# A minibinder interface on a bacterial cytochrome c domain

A loop methionine, set between an alanine and a pair of prolines, marks the site examined here on a bacterial cytochrome c domain-containing protein. The binder is a helical minibinder of 63 residues. All structures and effects are computed predictions, with no laboratory measurement behind them.

Target sequence: MNKYLLGAVLGTIFSFSASAQDITKGKAVYNSNCVACHQAAGQGIPNAFPPLAKSDWLNKDHNRSIKQIIKGSSGPMTVNGKTYNGAMPPQSTLTDQQVADVLTYVYSNWGNNKKKVTPAMVKAQRKS

Starting binder: DKELEELKARQLKKHFNFEAKNPRFAKNKKFKKIFKEFEKAAKNGGDYSDYVKLFMKIMESLR

Backbone model:
């Protein structure tokens, strides 16, 4: 009985360590792939690139956000009441883990909904 | 910072090339002129802020 309880506690400790590294890896991906357009605080650029900070678009549908990264997007979108007409190129060099890490970083910052994105969620969006 | 600035410049250059393939610009003379300015800046070692200014000009041309 007690041996099974100790195993559960160890599993919880490992989860904490994995979360910390995912945030660091997510920030690194953001700096290499996203920051040029969305800026250091996720504020975007007026009339050109939508904000990721406090983004109603981002926080409404994380699966749509995953698809935007892996498949890109174009055409008009409305973020926090403002329309953006630019295109977002697909980030085709990013792995499922890197996409998960960068979106978890974005969601955990700048007043967003703190959604945790997993590689399995990314893999699912590649197939749909 | 110099490495981060160079990464940002490369990323925005990739974005420019992606937008150049967008059909909405195929016959847009303003875009073609601004894209020539971008190509010249890219050859002459333009920095990230140069590319941001040129991208803002493109977006203004769509209004």
């Amino acid at each position: 009985m007690n041996k099974y309880l100790l195993g559960a506690v160890l599993g919880t400790i490992f989860s904490f360590s994995a979360s910390a590294q995912d945030i660091t890896k997510g920030k690194a991906v953001y700096n290499s792939n996203c920051v040029a357009c969305h800026q250091a605080a996720g504020q975007g650029i007026p009339n050109a690139f939508p904000p990721l900070a406090k983004s109603d678009w981002l926080n409404k549908d994380h699966n749509r956000s995953i698809k935007q990264i892996i498949k890109g997007s174009s055409g008009p979108m409305t973020v926090n009441g403002k329309t953006y007409n630019g295109a977002m190129p697909p980030q085709s060099t990013l792995t499922d883990q890197q996409v998960a890490d960068v979106l978890t970083y974005v969601y955990s910052n700048w007043g967003n909904n703190k959604k945790k994105v997993t590689p399995a969620m990314v893999k699912a969006q590649r197939k749909s | 910072d110099k490495e981060l600035e160079e990464l940002k410049a490369r990323q925005l250059k990739k974005h420019f090339n992606f937008e150049a393939k967008n059909p909405r610009f195929a016959k847009n003379k303003k875009f073609k002129k601004i894209f020539k300015e971008f190509e010249k800046a890219a050859k002459n070692g333009g920095d990230y802020s140069d590319y941001v200014k040129l991208f803002m000009k493109i977006m203004e041309s769509l209004r």

In the starting model, binder helix 1 lays L4, K8 and Q11 against the target's N31–C37 helix, and H15, F18 and E19 against the target's A87–P90 loop segment. Binder R24 reaches target N85 from helix 2, while binder helix 4 covers target I45, A48 and F49. Each mutant is built on the running best, initially this starting design, and every changed position belongs to the binder.

## The contact face of helix 1

If F to Y at position 18 goes ahead, the running best is predicted to be matched as a binder. Binder F18 rests on target A87, M88, P89 and P90, and tyrosine keeps all but M88. The shared aromatic ring probably does most of the work against the prolines. The change is not kept.

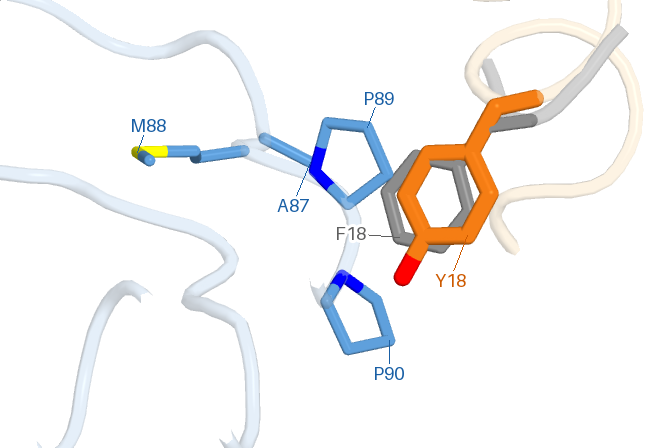
F to Y at position 18 beside target A87–P90, with the old side chain gray, the new one orange and target residues blue. Throughout, dashed lines are the polar contacts of just the one model drawn; the text counts only contacts that most of the models share.

Introducing Q to Y at position 11 lowers the binder's predicted affinity. Binder Q11 lies against target N33 and A36 and hydrogen-bonds to the backbone of target C34. The mutant cannot be placed reliably, so a poor fit of the ring in the slim amide's space is only an inference. Q11 stays.

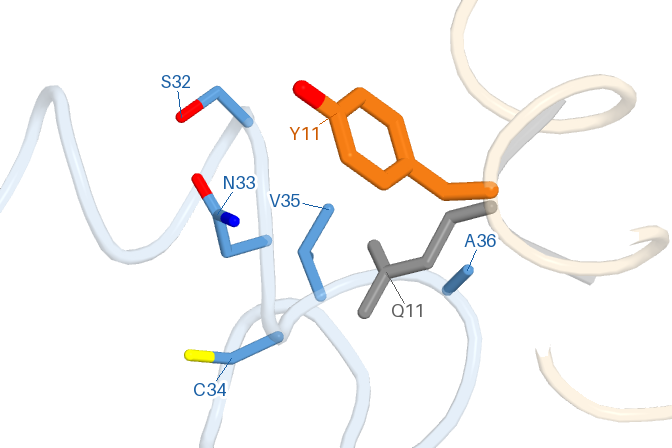
Q to Y at position 11, laid onto the earlier design's pose, with target S32–A36.

Modelled binding under K to E at position 8 is impaired. Binder K8 leans on target V35 and A36, presumably through its methylene groups. Glutamate would offer these nonpolar residues a shorter chain of opposite charge, although the mutant's position is too uncertain to confirm that explanation. K8 is retained.

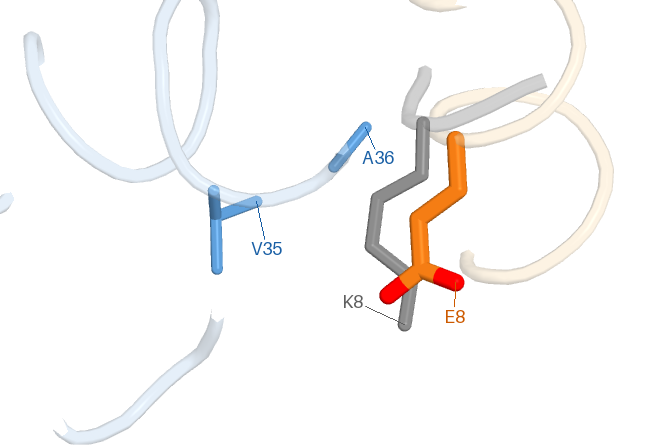
K to E at position 8, with target V35 and A36.

With H to E at position 15, the predicted association seems to deteriorate sharply. Binder H15 contacts target F49 and P89 and hydrogen-bonds to the backbone of target A87. No dependable arrangement emerges for the mutant, but a carboxylate is likely costly to bury among such nonpolar neighbours. The change is dropped.

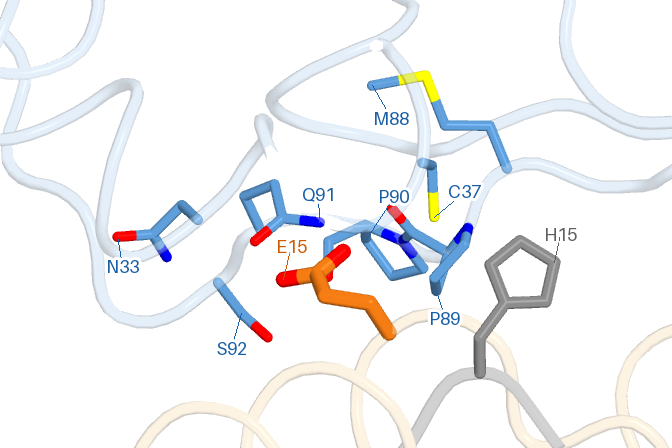
H to E at position 15, laid onto the earlier design's pose, with target N33, C37 and M88–S92.

## The edges of the site

The mutant with R to N at position 24 is predicted to behave as a binder equivalent to the running best. Binder R24 hydrogen-bonds to the backbone of target N85, whereas the shorter asparagine makes no lasting contact. That bond appears to contribute little in this design, and the running best is unchanged.

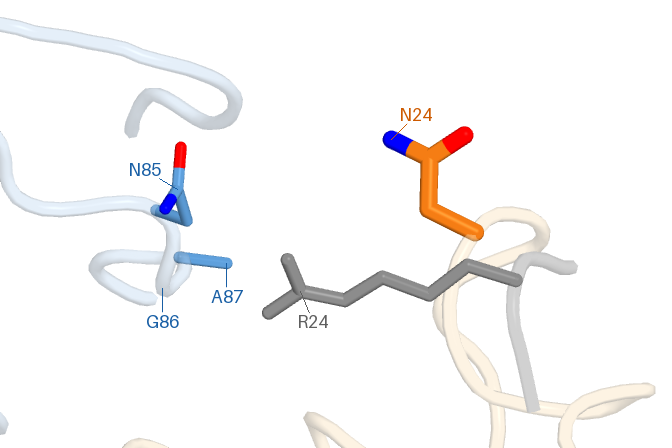
R to N at position 24, with target N85, G86 and A87.

With E to M at position 19, predicted binding improves, and the mutant becomes the running best. Binder E19 hydrogen-bonds to the backbone of target A87, while methionine has no consistent target contact. Elsewhere, binder L7 now meets target S32, binder F25 meets target A87, and binder R24 bonds to the backbone of target G86, though binder Q11 loses its bond to target C34. The benefit may be indirect, with removal of the charge letting neighbours settle against the target.

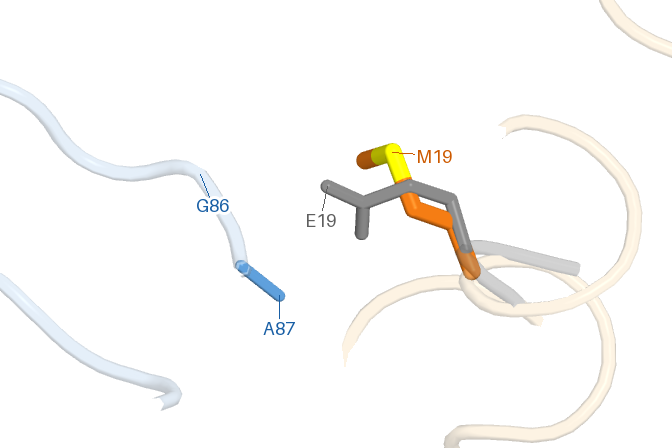
E to M at position 19, with target G86 and A87.

If R to H at position 24 goes ahead, the running best is expected to remain the better binder. Binder R24 by now hydrogen-bonds to target S74 and to the backbone of target N85 and G86, and histidine maintains none of this. Arginine's reach appears to matter more once it bridges these loop segments, and it is retained.

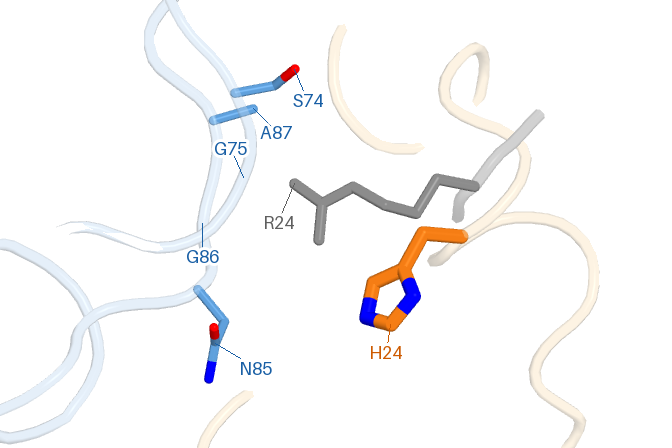
R to H at position 24, with target S74, G75 and N85–A87.

Introducing L to I at position 7 with N to Q at position 22 raises predicted affinity, and both changes are carried forward. Binder I7 touches target S32 as leucine does. In the binder's loop, Q22 trades the asparagine's hydrogen bond to target S74 for glancing contact with target S74 and A87. Binder R24 gains a bond to target N85, and binder H15 and R63 gain packing against target C37 and N47, respectively. Neither change can be credited alone.

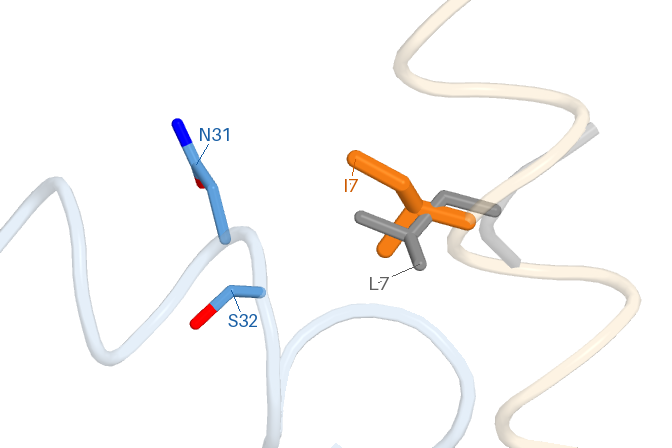
L to I at position 7, with target N31 and S32.

## Helix 4, helix 1 and the binder's loops

Computed binding under F to A at position 55 is preserved. Both side chains reach target F49 from helix 4, and in the mutant binder M59 gains contact with target F49 and G86. That neighbour may compensate for the missing ring. The running best keeps F55.

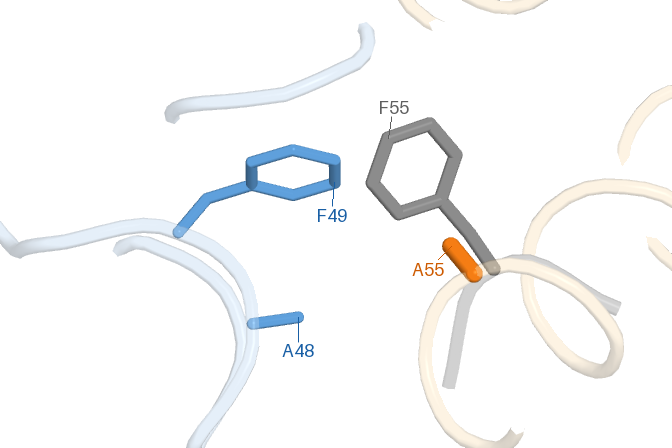
F to A at position 55, with target A48 and F49.

With F to Y at position 18, the modelled association seems to hold in this background too. Tyrosine covers target A87 through P90 just as phenylalanine does, and its hydroxyl finds no hydrogen bond to the target. The change is not adopted.

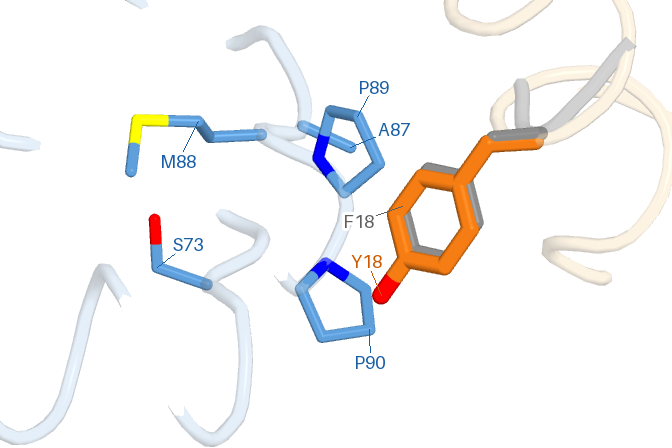
F to Y at position 18, with target S73 and A87–P90.

The mutant with Q to Y at position 11 is predicted to behave as a severely compromised binder. Binder Q11 now hydrogen-bonds to the backbone of target N31, S32 and A36. The mutant has no trustworthy placement, but tyrosine probably cannot mimic an amide that donates and accepts bonds in a small space. Q11 remains.

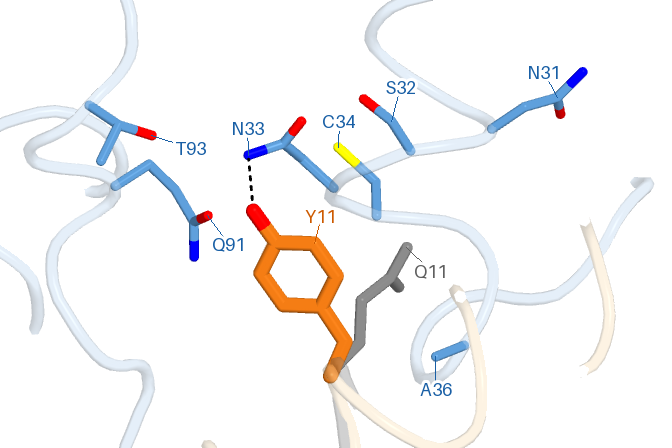
Q to Y at position 11, with target N31–C34, A36, Q91 and T93.

With K to W at position 8 and R to H at position 63, predicted binding weakens. Binder W8 still covers target V35 and A36 and adds a bond to the backbone of target N31. At the binder's C terminus, histidine gives up the arginine's hydrogen bond and packing with target N47. Either that loss or the bulk of tryptophan could be responsible, and both changes are discarded.

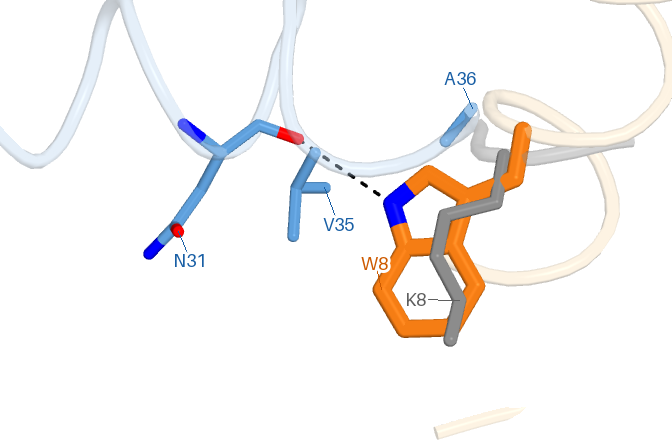
K to W at position 8, with target N31, V35 and A36.

If Q to D at position 22 and R to S at position 24 go ahead, the running best is predicted to stay the better binder. Binder D22 only grazes target S74, and binder S24 loses the arginine's bonds to target S74, N85 and G86. The missing bridge is a plausible cause, though the new negative charge may contribute. Neither change is kept.

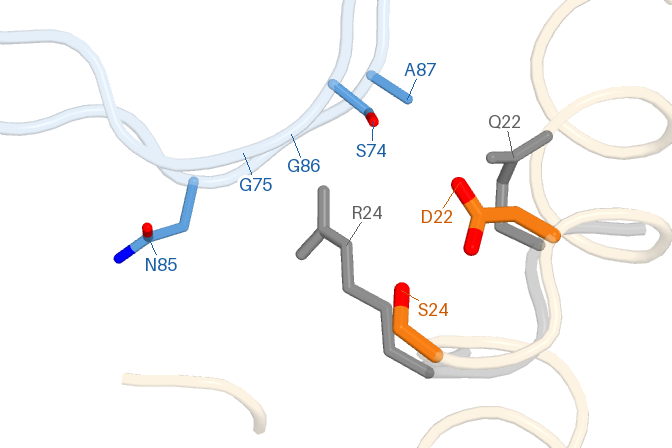
R to S at position 24 and Q to D at position 22, with target S74, G75 and N85–A87.

Introducing H to V at position 15 greatly raises predicted affinity, making this mutant the running best. Binder H15 touches target C37, F49 and P89 and bonds to the backbone of target A87, whereas valine touches only P89. Binder Q22, F55 and M59, however, gain packing against target S74, A48 and G86, respectively, while binder M56 leaves target I45. A small nonpolar side chain may let the surrounding surface seat more closely without burying a polar group, which also fits the glutamate result.

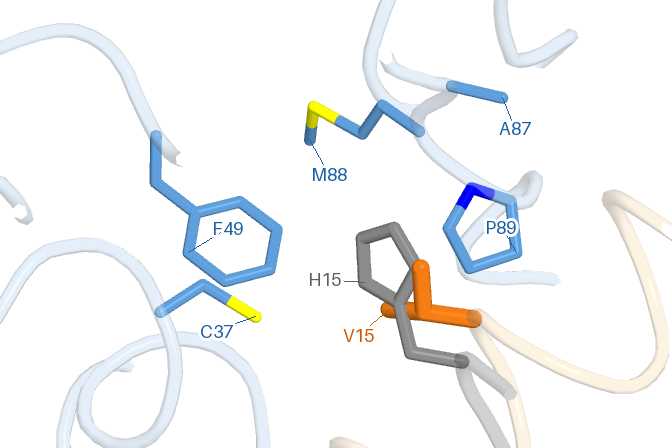
H to V at position 15, with target C37, F49 and A87–P89.

## Backbone contacts and the C-terminal segment

Predicted binding under Q to L at position 11 and F to Y at position 25 is strongly impaired. Binder L11 keeps the packing against target S32, N33 and A36, but cannot form the glutamine's bonds to the backbone of target N31, S32, C34, V35 and A36. On helix 2, binder F25 rests on target G86; tyrosine instead bonds to the backbone of target G75, N85 and G86, while binder R24 loses its bonds to the latter two. Either disturbance could matter, and the pair is rejected.

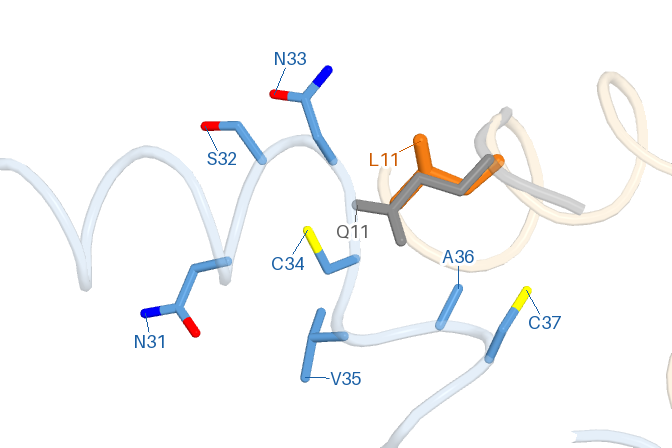
Q to L at position 11, with target N31–C37.

With M to A at position 59, the computed association seems to hold. From helix 4, binder M59 spans target A48, N85 and G86, while alanine touches target N47 and A48. Binder L12 and V15 gain contact with target A36 and F49, respectively, perhaps offsetting the shorter reach. M59 stays.

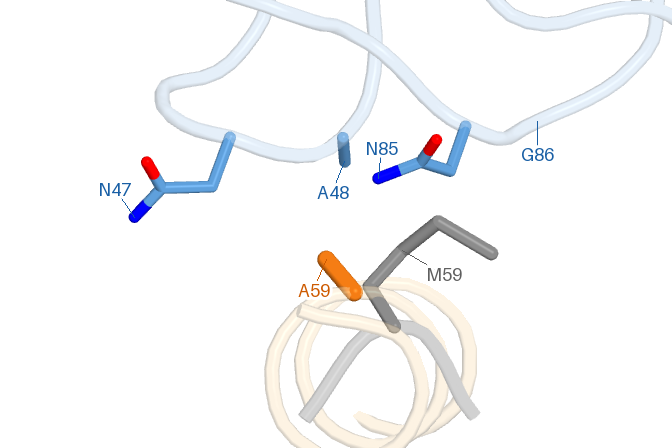
M to A at position 59, with target N47, A48, N85 and G86.

The mutant with F to Y at position 18 and R to Q at position 63 is expected to bind about as well as the running best. The ring again covers target A87 through P90. Binder R63 by now only brushes target N47, so little seems to be lost when glutamine fails to engage it. Neither change is carried forward.

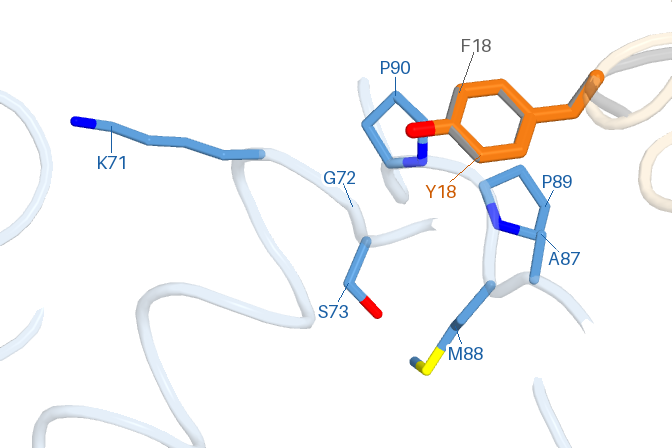
F to Y at position 18, with target K71–S73 and A87–P90.

With Q to D at position 22 and R to N at position 24, predicted binding weakens greatly. In the running best, binder Q22 lies against target S74 and binder R24 bonds to the backbone of target S74, N85 and G86. Shorter side chains may fail to span this gap, but the mutant's placement is unresolved and the two effects cannot be separated. Both changes are dropped.

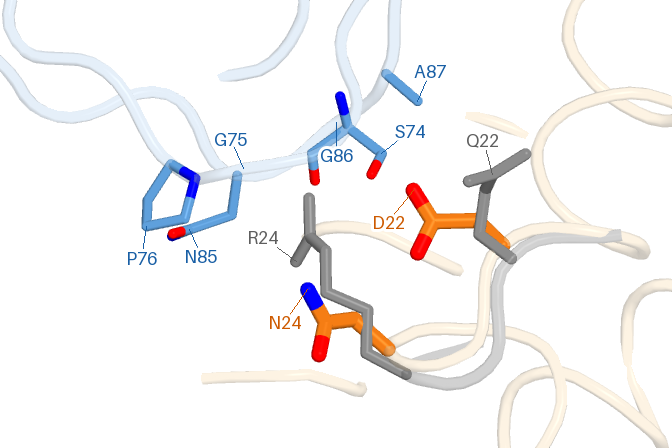
R to N at position 24 and Q to D at position 22, laid onto the earlier design's pose, with target S74–P76 and N85–A87.

If Q to Y at position 11 goes ahead in this background, the running best is predicted to be by far the better binder. Tyrosine touches and hydrogen-bonds to target N33 alone, giving up the glutamine's backbone network along the target helix. This supports the inference that the position needs the amide's geometry, and Q11 is kept.

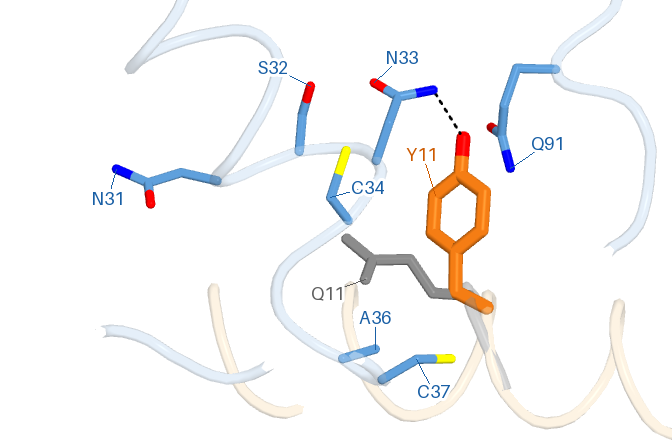
Q to Y at position 11, with target N31–C34, A36, C37 and Q91.

## The interface as a whole

The best design overall carries L to I at position 7, H to V at position 15, E to M at position 19 and N to Q at position 22. It is predicted to bind far better than the start, and its interface is modelled with confidence.

Final binder: DKELEEIKARQLKKVFNFMAKQPRFAKNKKFKKIFKEFEKAAKNGGDYSDYVKLFMKIMESLR

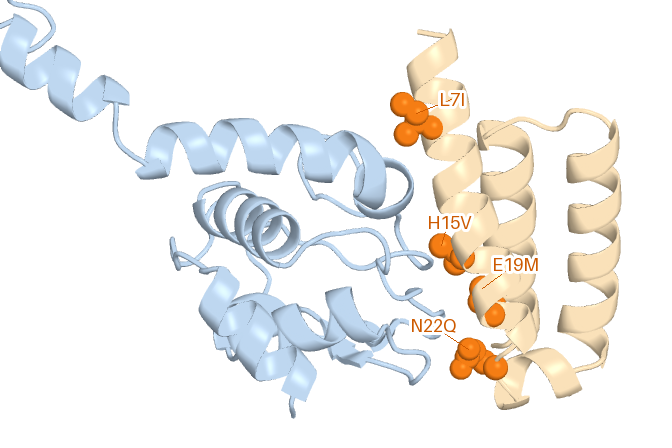
The final complex, with the target pale blue, the binder pale orange and side chains that differ from the start as orange spheres.

The predictions favor a binder that hydrogen-bonds to this target's backbone on either side of a nonpolar centre. Glutamine at position 11 engages the target's N31–A36 stretch, and arginine at position 24 bridges target S74, N85 and G86, although arginine is replaceable in the starting design. Between them, the preference is for small, nonpolar valine at position 15 and methionine over glutamate at position 19, with phenylalanine and tyrosine serving equally against the target's prolines at position 18.

Around this centre, the predictions support lysine at position 8 against target V35 and A36, and isoleucine at position 7 with glutamine at position 22 as a pair. Binder helix 4 covers target A48 and F49 but tolerates alanine at either position 55 or 59. Binder L12 and Y48 also contact the target, though their importance is untested. The predictions disfavor glutamate at position 8 or 15, tyrosine at position 11, and shorter side chains at position 24 once its bridge has formed.